The binder covers a mostly helical surface on its target, an IrrE N-terminal-like domain-containing protein from a Gammaproteobacteria bacterium. Hydrophobic side chains lie among charged and polar ones on this surface, and the binder is a nanobody. Every structure and binding outcome described here comes from computational prediction, not measurement.

Target sequence: MSFYLQVPDLVEYCRTELKIPDTTLISIEYEDLSDEGVKGWAIDSAEDGEYDIEIDRNLGQEETLMTVCHEMVHVSQMYHGKEIDEEEAVEKEKILLDGFNQFQAYQYELNV

Starting nanobody: EVQLVESGGGLVQAGGSLRLSCVASGIDISSNSMAWYRQPPGNERDWVATILELPTLYADSVKGRFTVSRDNAKNTLYLQMNSLEPEDTATYYCWDFYNSIWGQGTLVTVSS

Predicted structure:
Amino acid sequence: MSFYLQVPDLVEYCRTELKIPDTTLISIEYEDLSDEGVKGWAIDSAEDGEYDIEIDRNLGQEETLMTVCHEMVHVSQMYHGKEIDEEEAVEKEKILLDGFNQFQAYQYELNV
Amino acid sequence: EVQLVESGGGLVQAGGSLRLSCVASGIDISSNSMAWYRQPPGNERDWVATILELPTLYADSVKGRFTVSRDNAKNTLYLQMNSLEPEDTATYYCWDFYNSIWGQGTLVTVSS
């Protein structure tokens, strides 16, 4: 079962919470990052308004989704011209994922 | 300067009601995810409720008794607390997710 199918919806949830507009292009790629010592990273690409997120493809489901949230905080920091703040990303990643899961549960109740 | 100021706390008997206010200055909270948390004496902060878009989300322990609302003209978040119980005794905090700003809190004491 591919949990990657949740990632587009999670990204859109994070955009709303982090005030990243829909006109900002965000690309998610899954790479083997085990030799880099990180679970993922966000890169300000060569063009304005474009960001690349790479996620370690070796992560399990929860870590993948949590890492997406973490890197979306960094995209918001870069988009708004702030310095990278790892403590903010760690603080907000759990809140974002919990909020997304609660929102998804609400949507399921409406559709069932 | 950006700040959130809670008020409306106090001593109330079990079964009673109280309305808390959180006034924001220096930021417009109408488009931000806002939350109420509470910290019982000697315990960790617990999530109470979150408002951004529908639905407003509530912790199970307060569902049906507490209601969050906002008045955008007054830049104010409210927490209406009904059918209060002694276990609702806590310092109540409002929180702006996007700005990572906490208020200083307002104490609610529910006597039996």

Residues are numbered sequentially along each chain, not by an antibody scheme. Each mutant is made from the incumbent, the best design so far, and compared with it. Swaps are always in the binder.

At the start, the binder's CDR1 hydrogen-bonds to target K19 through S31 and N32, and to target E17 through S33. In CDR2, P55 lies against target Y106, while L57 joins framework W47 against target Q102. In CDR3, F97 nestles among target E17, L18, K92, I95 and L96. Nearby, binder W95 meets target I95, Y98 reaches target L18, K19 and H80, and S100 hydrogen-bonds to target K92.

## Mutant 1: L52→Y

The CDR2 swap L52→Y is predicted to leave binding about the same. Leucine only grazes target T16 and E17, whereas the larger tyrosine rests against both. Binder L54 also gains contact with target Y13, but S100 loses its hydrogen bond to target K92, so gains and losses may cancel. The starting design remains the incumbent.

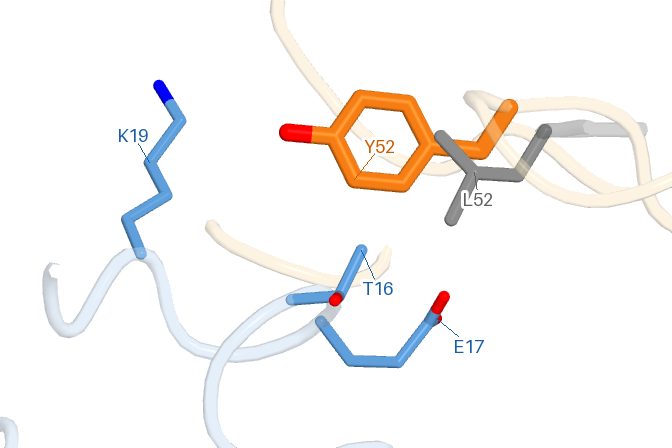
L52→Y beside target T16, E17 and K19, with the old side chain gray, the new one orange and target residues blue. Dashes in these pictures mark polar contacts in a single prediction; some don't hold up in repeat predictions, and the text doesn't count them.

## Mutant 2: S31→P, Y98→E

With S31→P and Y98→E, the modelled interaction gets weaker. Proline keeps the backbone hydrogen bond to target K19 but cannot make serine's side-chain bond. Glutamate still touches K19 but gives up tyrosine's contacts with target L18, H80 and K92. The binder shifts, gaining some contacts elsewhere while N32 loses its bond to K19. Losing the aromatic ring is a plausible cause, though the swaps are not separated.

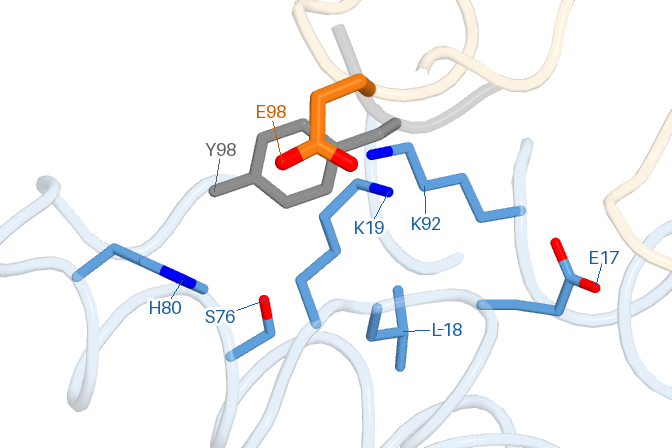
Y98→E with target L18, K19, H80 and K92.

## Mutant 3: N32→Y

N32→Y in CDR1 is predicted to impair binding. Asparagine hydrogen-bonds to target K19, while tyrosine simply leans against it. The large ring seems a poor replacement for a compact polar group beside this lysine.

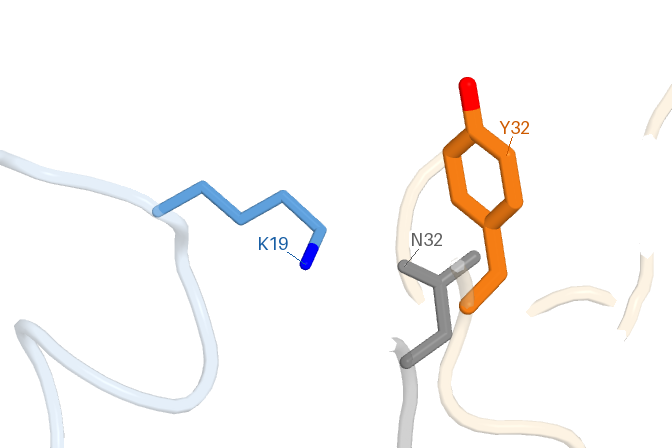
N32→Y next to target K19.

## Mutant 4: S33→E

The mutant carrying S33→E ranks worse. Serine's hydroxyl hydrogen-bonds to target E17. Glutamate loses that bond and brings its own negative charge up against E17, so repulsion probably adds to the cost.

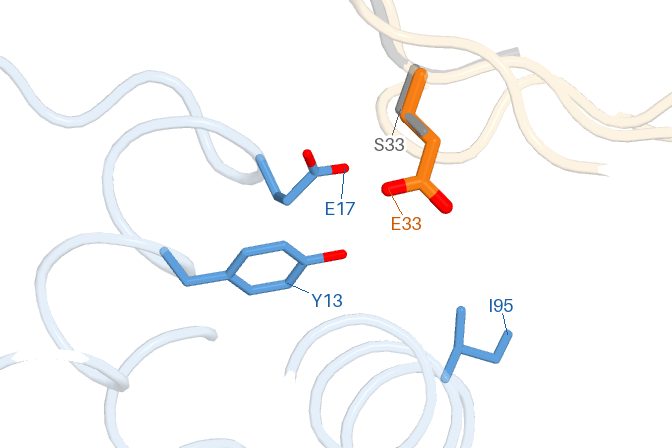
S33→E with target Y13, E17 and I95.

## Mutant 5: S33→Q, P55→S, L57→M, F97→R

Together, S33→Q, P55→S, L57→M and F97→R are predicted to diminish binding sharply. The binder can no longer be placed reliably, so its new contacts are unknown. The swaps disturb the bond to target E17, the contacts with target Y106 and Q102, and the phenylalanine beside target L18, I95 and L96. A charged arginine among those hydrophobic residues is a likely problem, but any of the swaps could contribute.

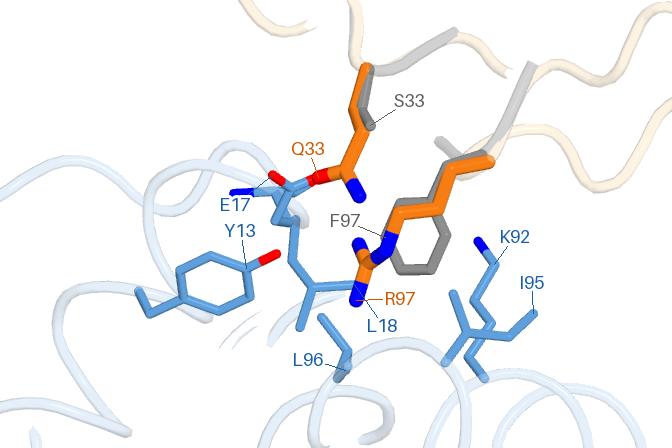
F97→R and S33→Q laid onto the earlier design's pose, near target E17, L18, I95 and L96.

## Mutant 6: P55→Q, F97→Y

Combining P55→Q with F97→Y makes the modelled interaction much weaker. Again the prediction settles on no trustworthy arrangement. Tyrosine adds only a hydroxyl to binder F97, but that group may lack room or a partner near target L18, I95 and L96. Replacing the proline that lies against target Y106 could also matter.

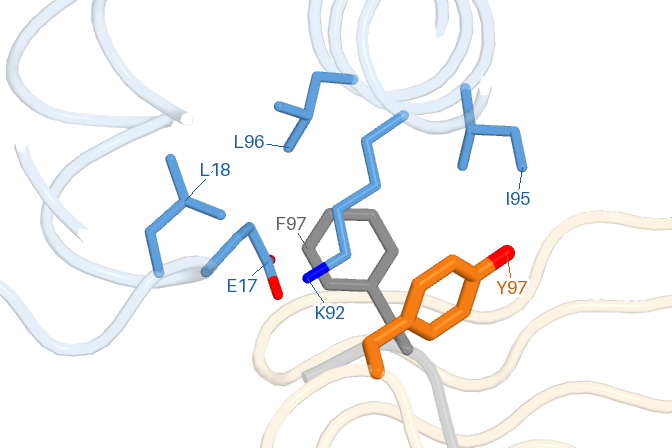
F97→Y among target E17, L18, K92, I95 and L96.

## Mutant 7: L54→V, Y98→F

L54→V with Y98→F is predicted to boost binding. Where leucine only brushes target F103, valine sits against it and makes a backbone hydrogen bond to target Y13. Phenylalanine gives up the hydrogen bond to target H80, yet keeps the ring's contacts with L18, K19 and H80 and the backbone bond to K92.

Elsewhere, binder L52 settles against target E17 and I95, the backbone of E53 bonds to E17, and P55 leaves Y106. A closer fit of CDR2 may explain the gain, although neither swap is tested alone. This mutant becomes the incumbent.

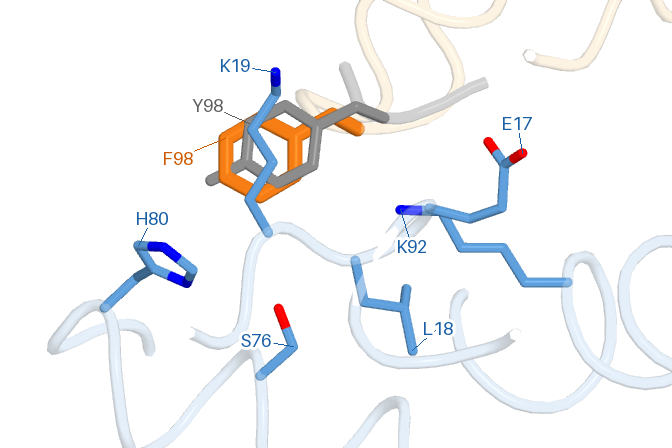
Y98→F with target L18, K19, H80 and K92.

## Mutant 8: P55→N, L57→N, F98→D, S100→K

The set P55→N, L57→N, F98→D and S100→K is predicted to be very harmful. No dependable model of the complex emerges. Polar groups replace the nonpolar side chains lying along target D98, G99 and Q102, and aspartate removes the ring beside target L18 and H80. Lysine also puts a positive charge where serine bonds to target K92. Each is a plausible liability.

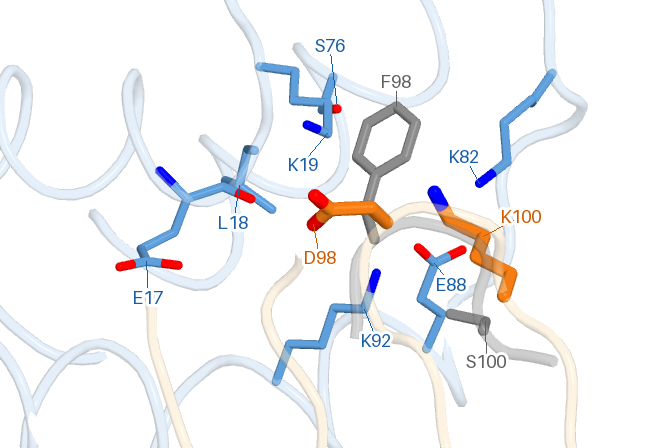
F98→D and S100→K laid onto the earlier design's pose, near target L18, K19, E88 and K92.

## Mutant 9: L52→Y, E53→L

With L52→Y and E53→L, the mutant ranks level with the incumbent. Tyrosine now lies against target I95 and G99 and hydrogen-bonds to their backbone. Leucine removes a negative charge near target E17, but loses the backbone bond there and makes only glancing contact. Binder V54 also loses its bond to target Y13, and P55 and L57 leave G99, which may offset the gains. Neither swap is kept.

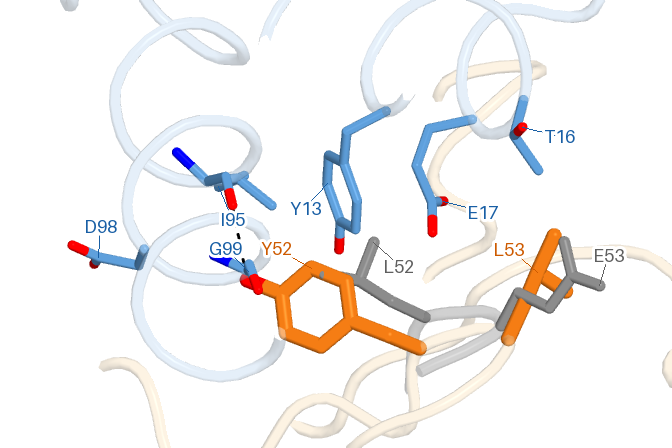
L52→Y and E53→L with target T16, E17, I95 and G99.

## Mutant 10: E53→L

On its own, E53→L is predicted to be harmless, with no clear benefit. Leucine keeps the backbone hydrogen bond to target E17 and rests against T16 and E17. Removing the like charge might be expected to help, but apparently it costs little at this position. The incumbent stands.

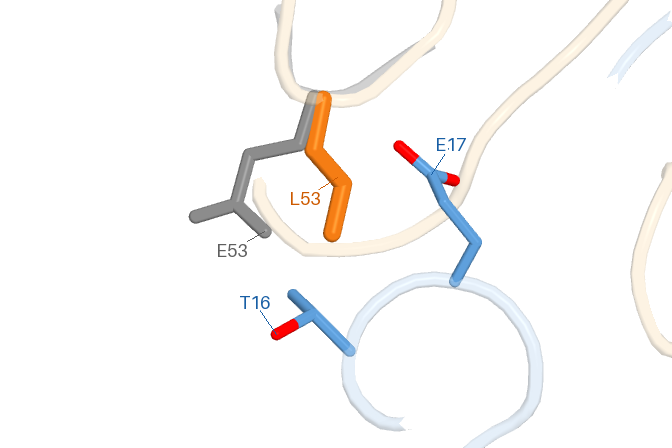
E53→L beside target T16 and E17.

## Mutant 11: S33→A, S100→E

The swaps S33→A and S100→E are predicted to diminish binding. Alanine has no hydroxyl to bond with target E17. Glutamate forms a salt bridge with target K92, but also sits close to the acidic target residues E88 and E91. Binder F98 loses its backbone bond to K92, and L52 leaves target I95. The salt bridge does not appear to cover these combined costs.

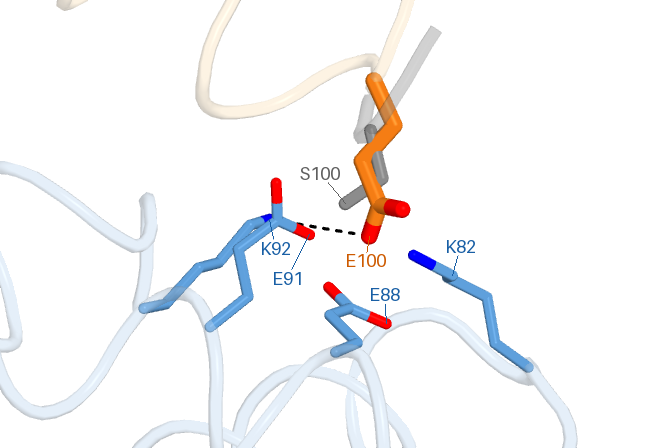
S100→E among target E88, E91 and K92.

## Mutant 12: S31→M, S33→F, V54→L, S100→T

The modelled interaction gets far weaker with S31→M, S33→F, V54→L and S100→T. The binder's position is too uncertain to read contacts from. V54→L merely restores the starting residue, and S100→T is conservative. Suspicion therefore falls on the bulky CDR1 swaps, particularly phenylalanine in place of the serine that bonds to target E17.

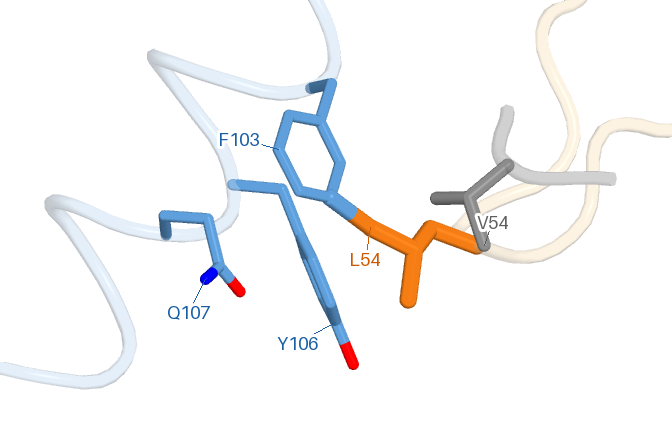
V54→L near target F103, Y106 and Q107.

## Mutant 13: S31→T, N32→H, L52→Y, E53→L

Together, S31→T, N32→H, L52→Y and E53→L are predicted to improve binding. Threonine preserves the backbone bond to target K19, and histidine rests against that lysine in place of asparagine's hydrogen bond. Tyrosine again bonds to the backbone of target I95 and G99, and leucine lies against E17. As in mutant 9, binder V54 loses its bond to target Y13, and P55 and L57 leave G99.

The CDR2 pair alone makes no difference in mutant 9, so the CDR1 swaps seem to tip the balance, though their contacts do not show why. Because histidine also forgoes the bond to K19, tyrosine's poor showing at position 32 may owe more to its size. All four swaps pass into the new incumbent.

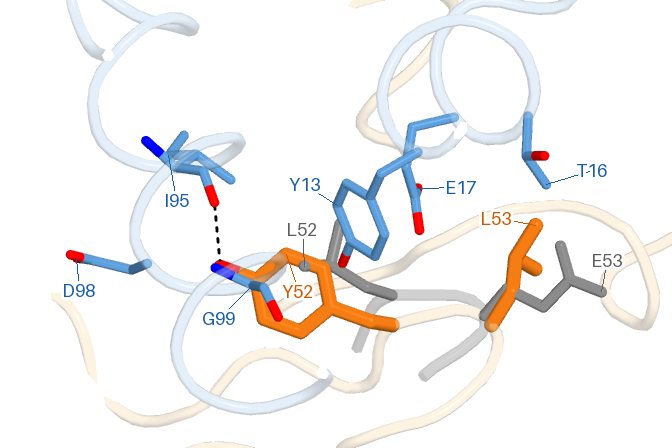
L52→Y and E53→L with target Y13, E17, I95 and G99.

## Mutant 14: T31→V, L57→W

A mutant with T31→V and L57→W ranks far worse. Valine retains the backbone bond to target K19, and tryptophan touches target D98 and Q102 just as leucine does. The contacts do not explain the drop, and either swap could be responsible.

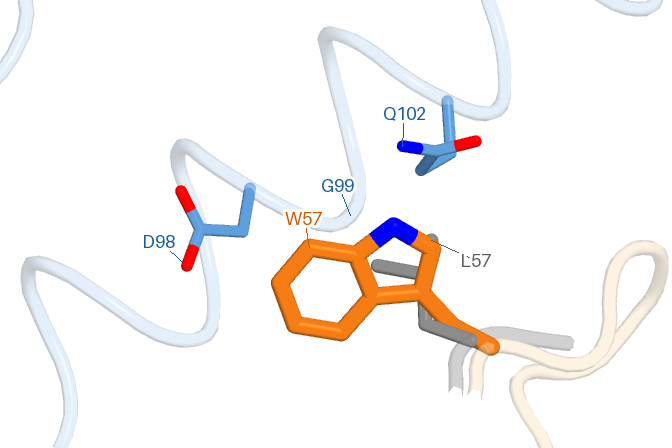
L57→W beside target D98, G99 and Q102.

## Mutant 15: S100→T

S100→T leaves predicted binding essentially unchanged. Threonine loses serine's hydrogen bond to target K92 and only skims E88 and K92, while binder W95 also slips off K92. That hydrogen bond therefore seems dispensable. The incumbent keeps its serine.

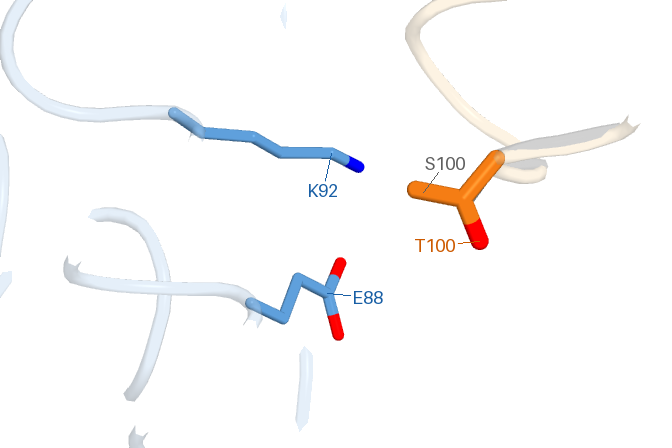
S100→T near target E88 and K92.

## Mutant 16: L53→I, P55→R

With L53→I and P55→R, the modelled interaction is about as strong as before. Isoleucine loses leucine's contact with target E17 and finds no lasting replacement. Arginine gives up proline's contact with target F103, but hydrogen-bonds to Q102, lies along Y106 and forms a salt bridge with E109. These gains may be offset, or worth little if exposed to water. Neither swap is carried forward.

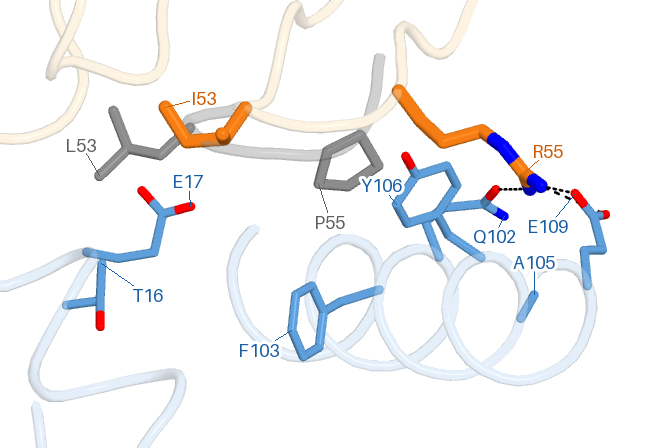
P55→R and L53→I with target E17, Q102, Y106 and E109.

## Mutant 17: P55→G

P55→G is predicted to be helpful. Proline lies against target Q102 and F103, whereas glycine hardly reaches Q102. However, neighbouring binder V54 gains a backbone hydrogen bond to Q102. Trading a rigid proline for a flexible glycine probably lets CDR2 settle better against the helix. This mutant becomes the incumbent.

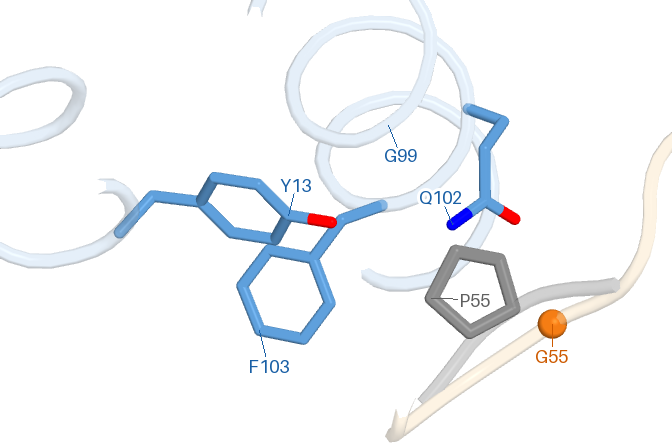
P55→G with target G99, Q102 and F103.

## What the target wants from a binder

Mutant 17 is the best design overall. It ranks far better than the start, and its interface is predicted with confidence. It carries S31→T, N32→H, L52→Y, E53→L, L54→V, P55→G and Y98→F.

Final nanobody: EVQLVESGGGLVQAGGSLRLSCVASGIDISTHSMAWYRQPPGNERDWVATIYLVGTLYADSVKGRFTVSRDNAKNTLYLQMNSLEPEDTATYYCWDFFNSIWGQGTLVTVSS

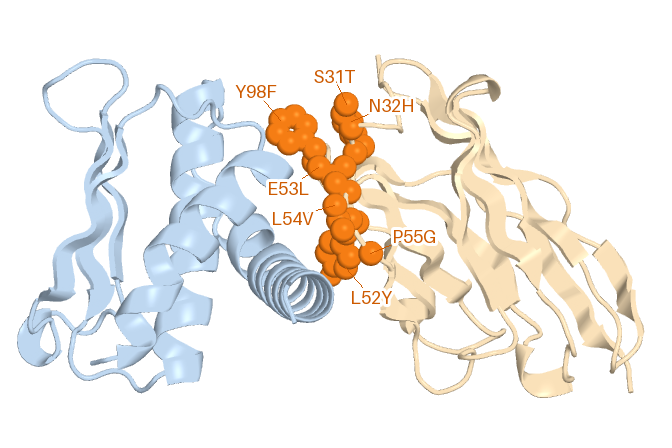
The whole final complex, with the target pale blue, the binder pale orange and side chains that differ from the start as orange spheres.

The predictions favor an aromatic CDR3, with F97 against target L18, K92, I95 and L96, F98 against L18, K19 and H80, and W95 against I95. Every mutant that replaces F97 or puts an acid at position 98 fares worse, though always alongside other swaps.

In CDR1, they favor a small hydroxyl at position 33 for target E17, with threonine and histidine at 31 and 32 beside target K19. In CDR2, they favor a compact V54 against target F103 and Y106, followed by a flexible G55. Y52 fits along target I95 and G99 without being a gain by itself, and L57 is best left against target D98 and Q102. Position 53 is tolerant, and 100 accepts serine or threonine.

The predictions argue against an acid at position 33 and tyrosine at 32. Less directly, they disfavor bulk at 33 or 57 and charge at 97, 98 or 100. A new salt bridge is not enough to justify a swap, since neither mutant that adds one is predicted to bind better.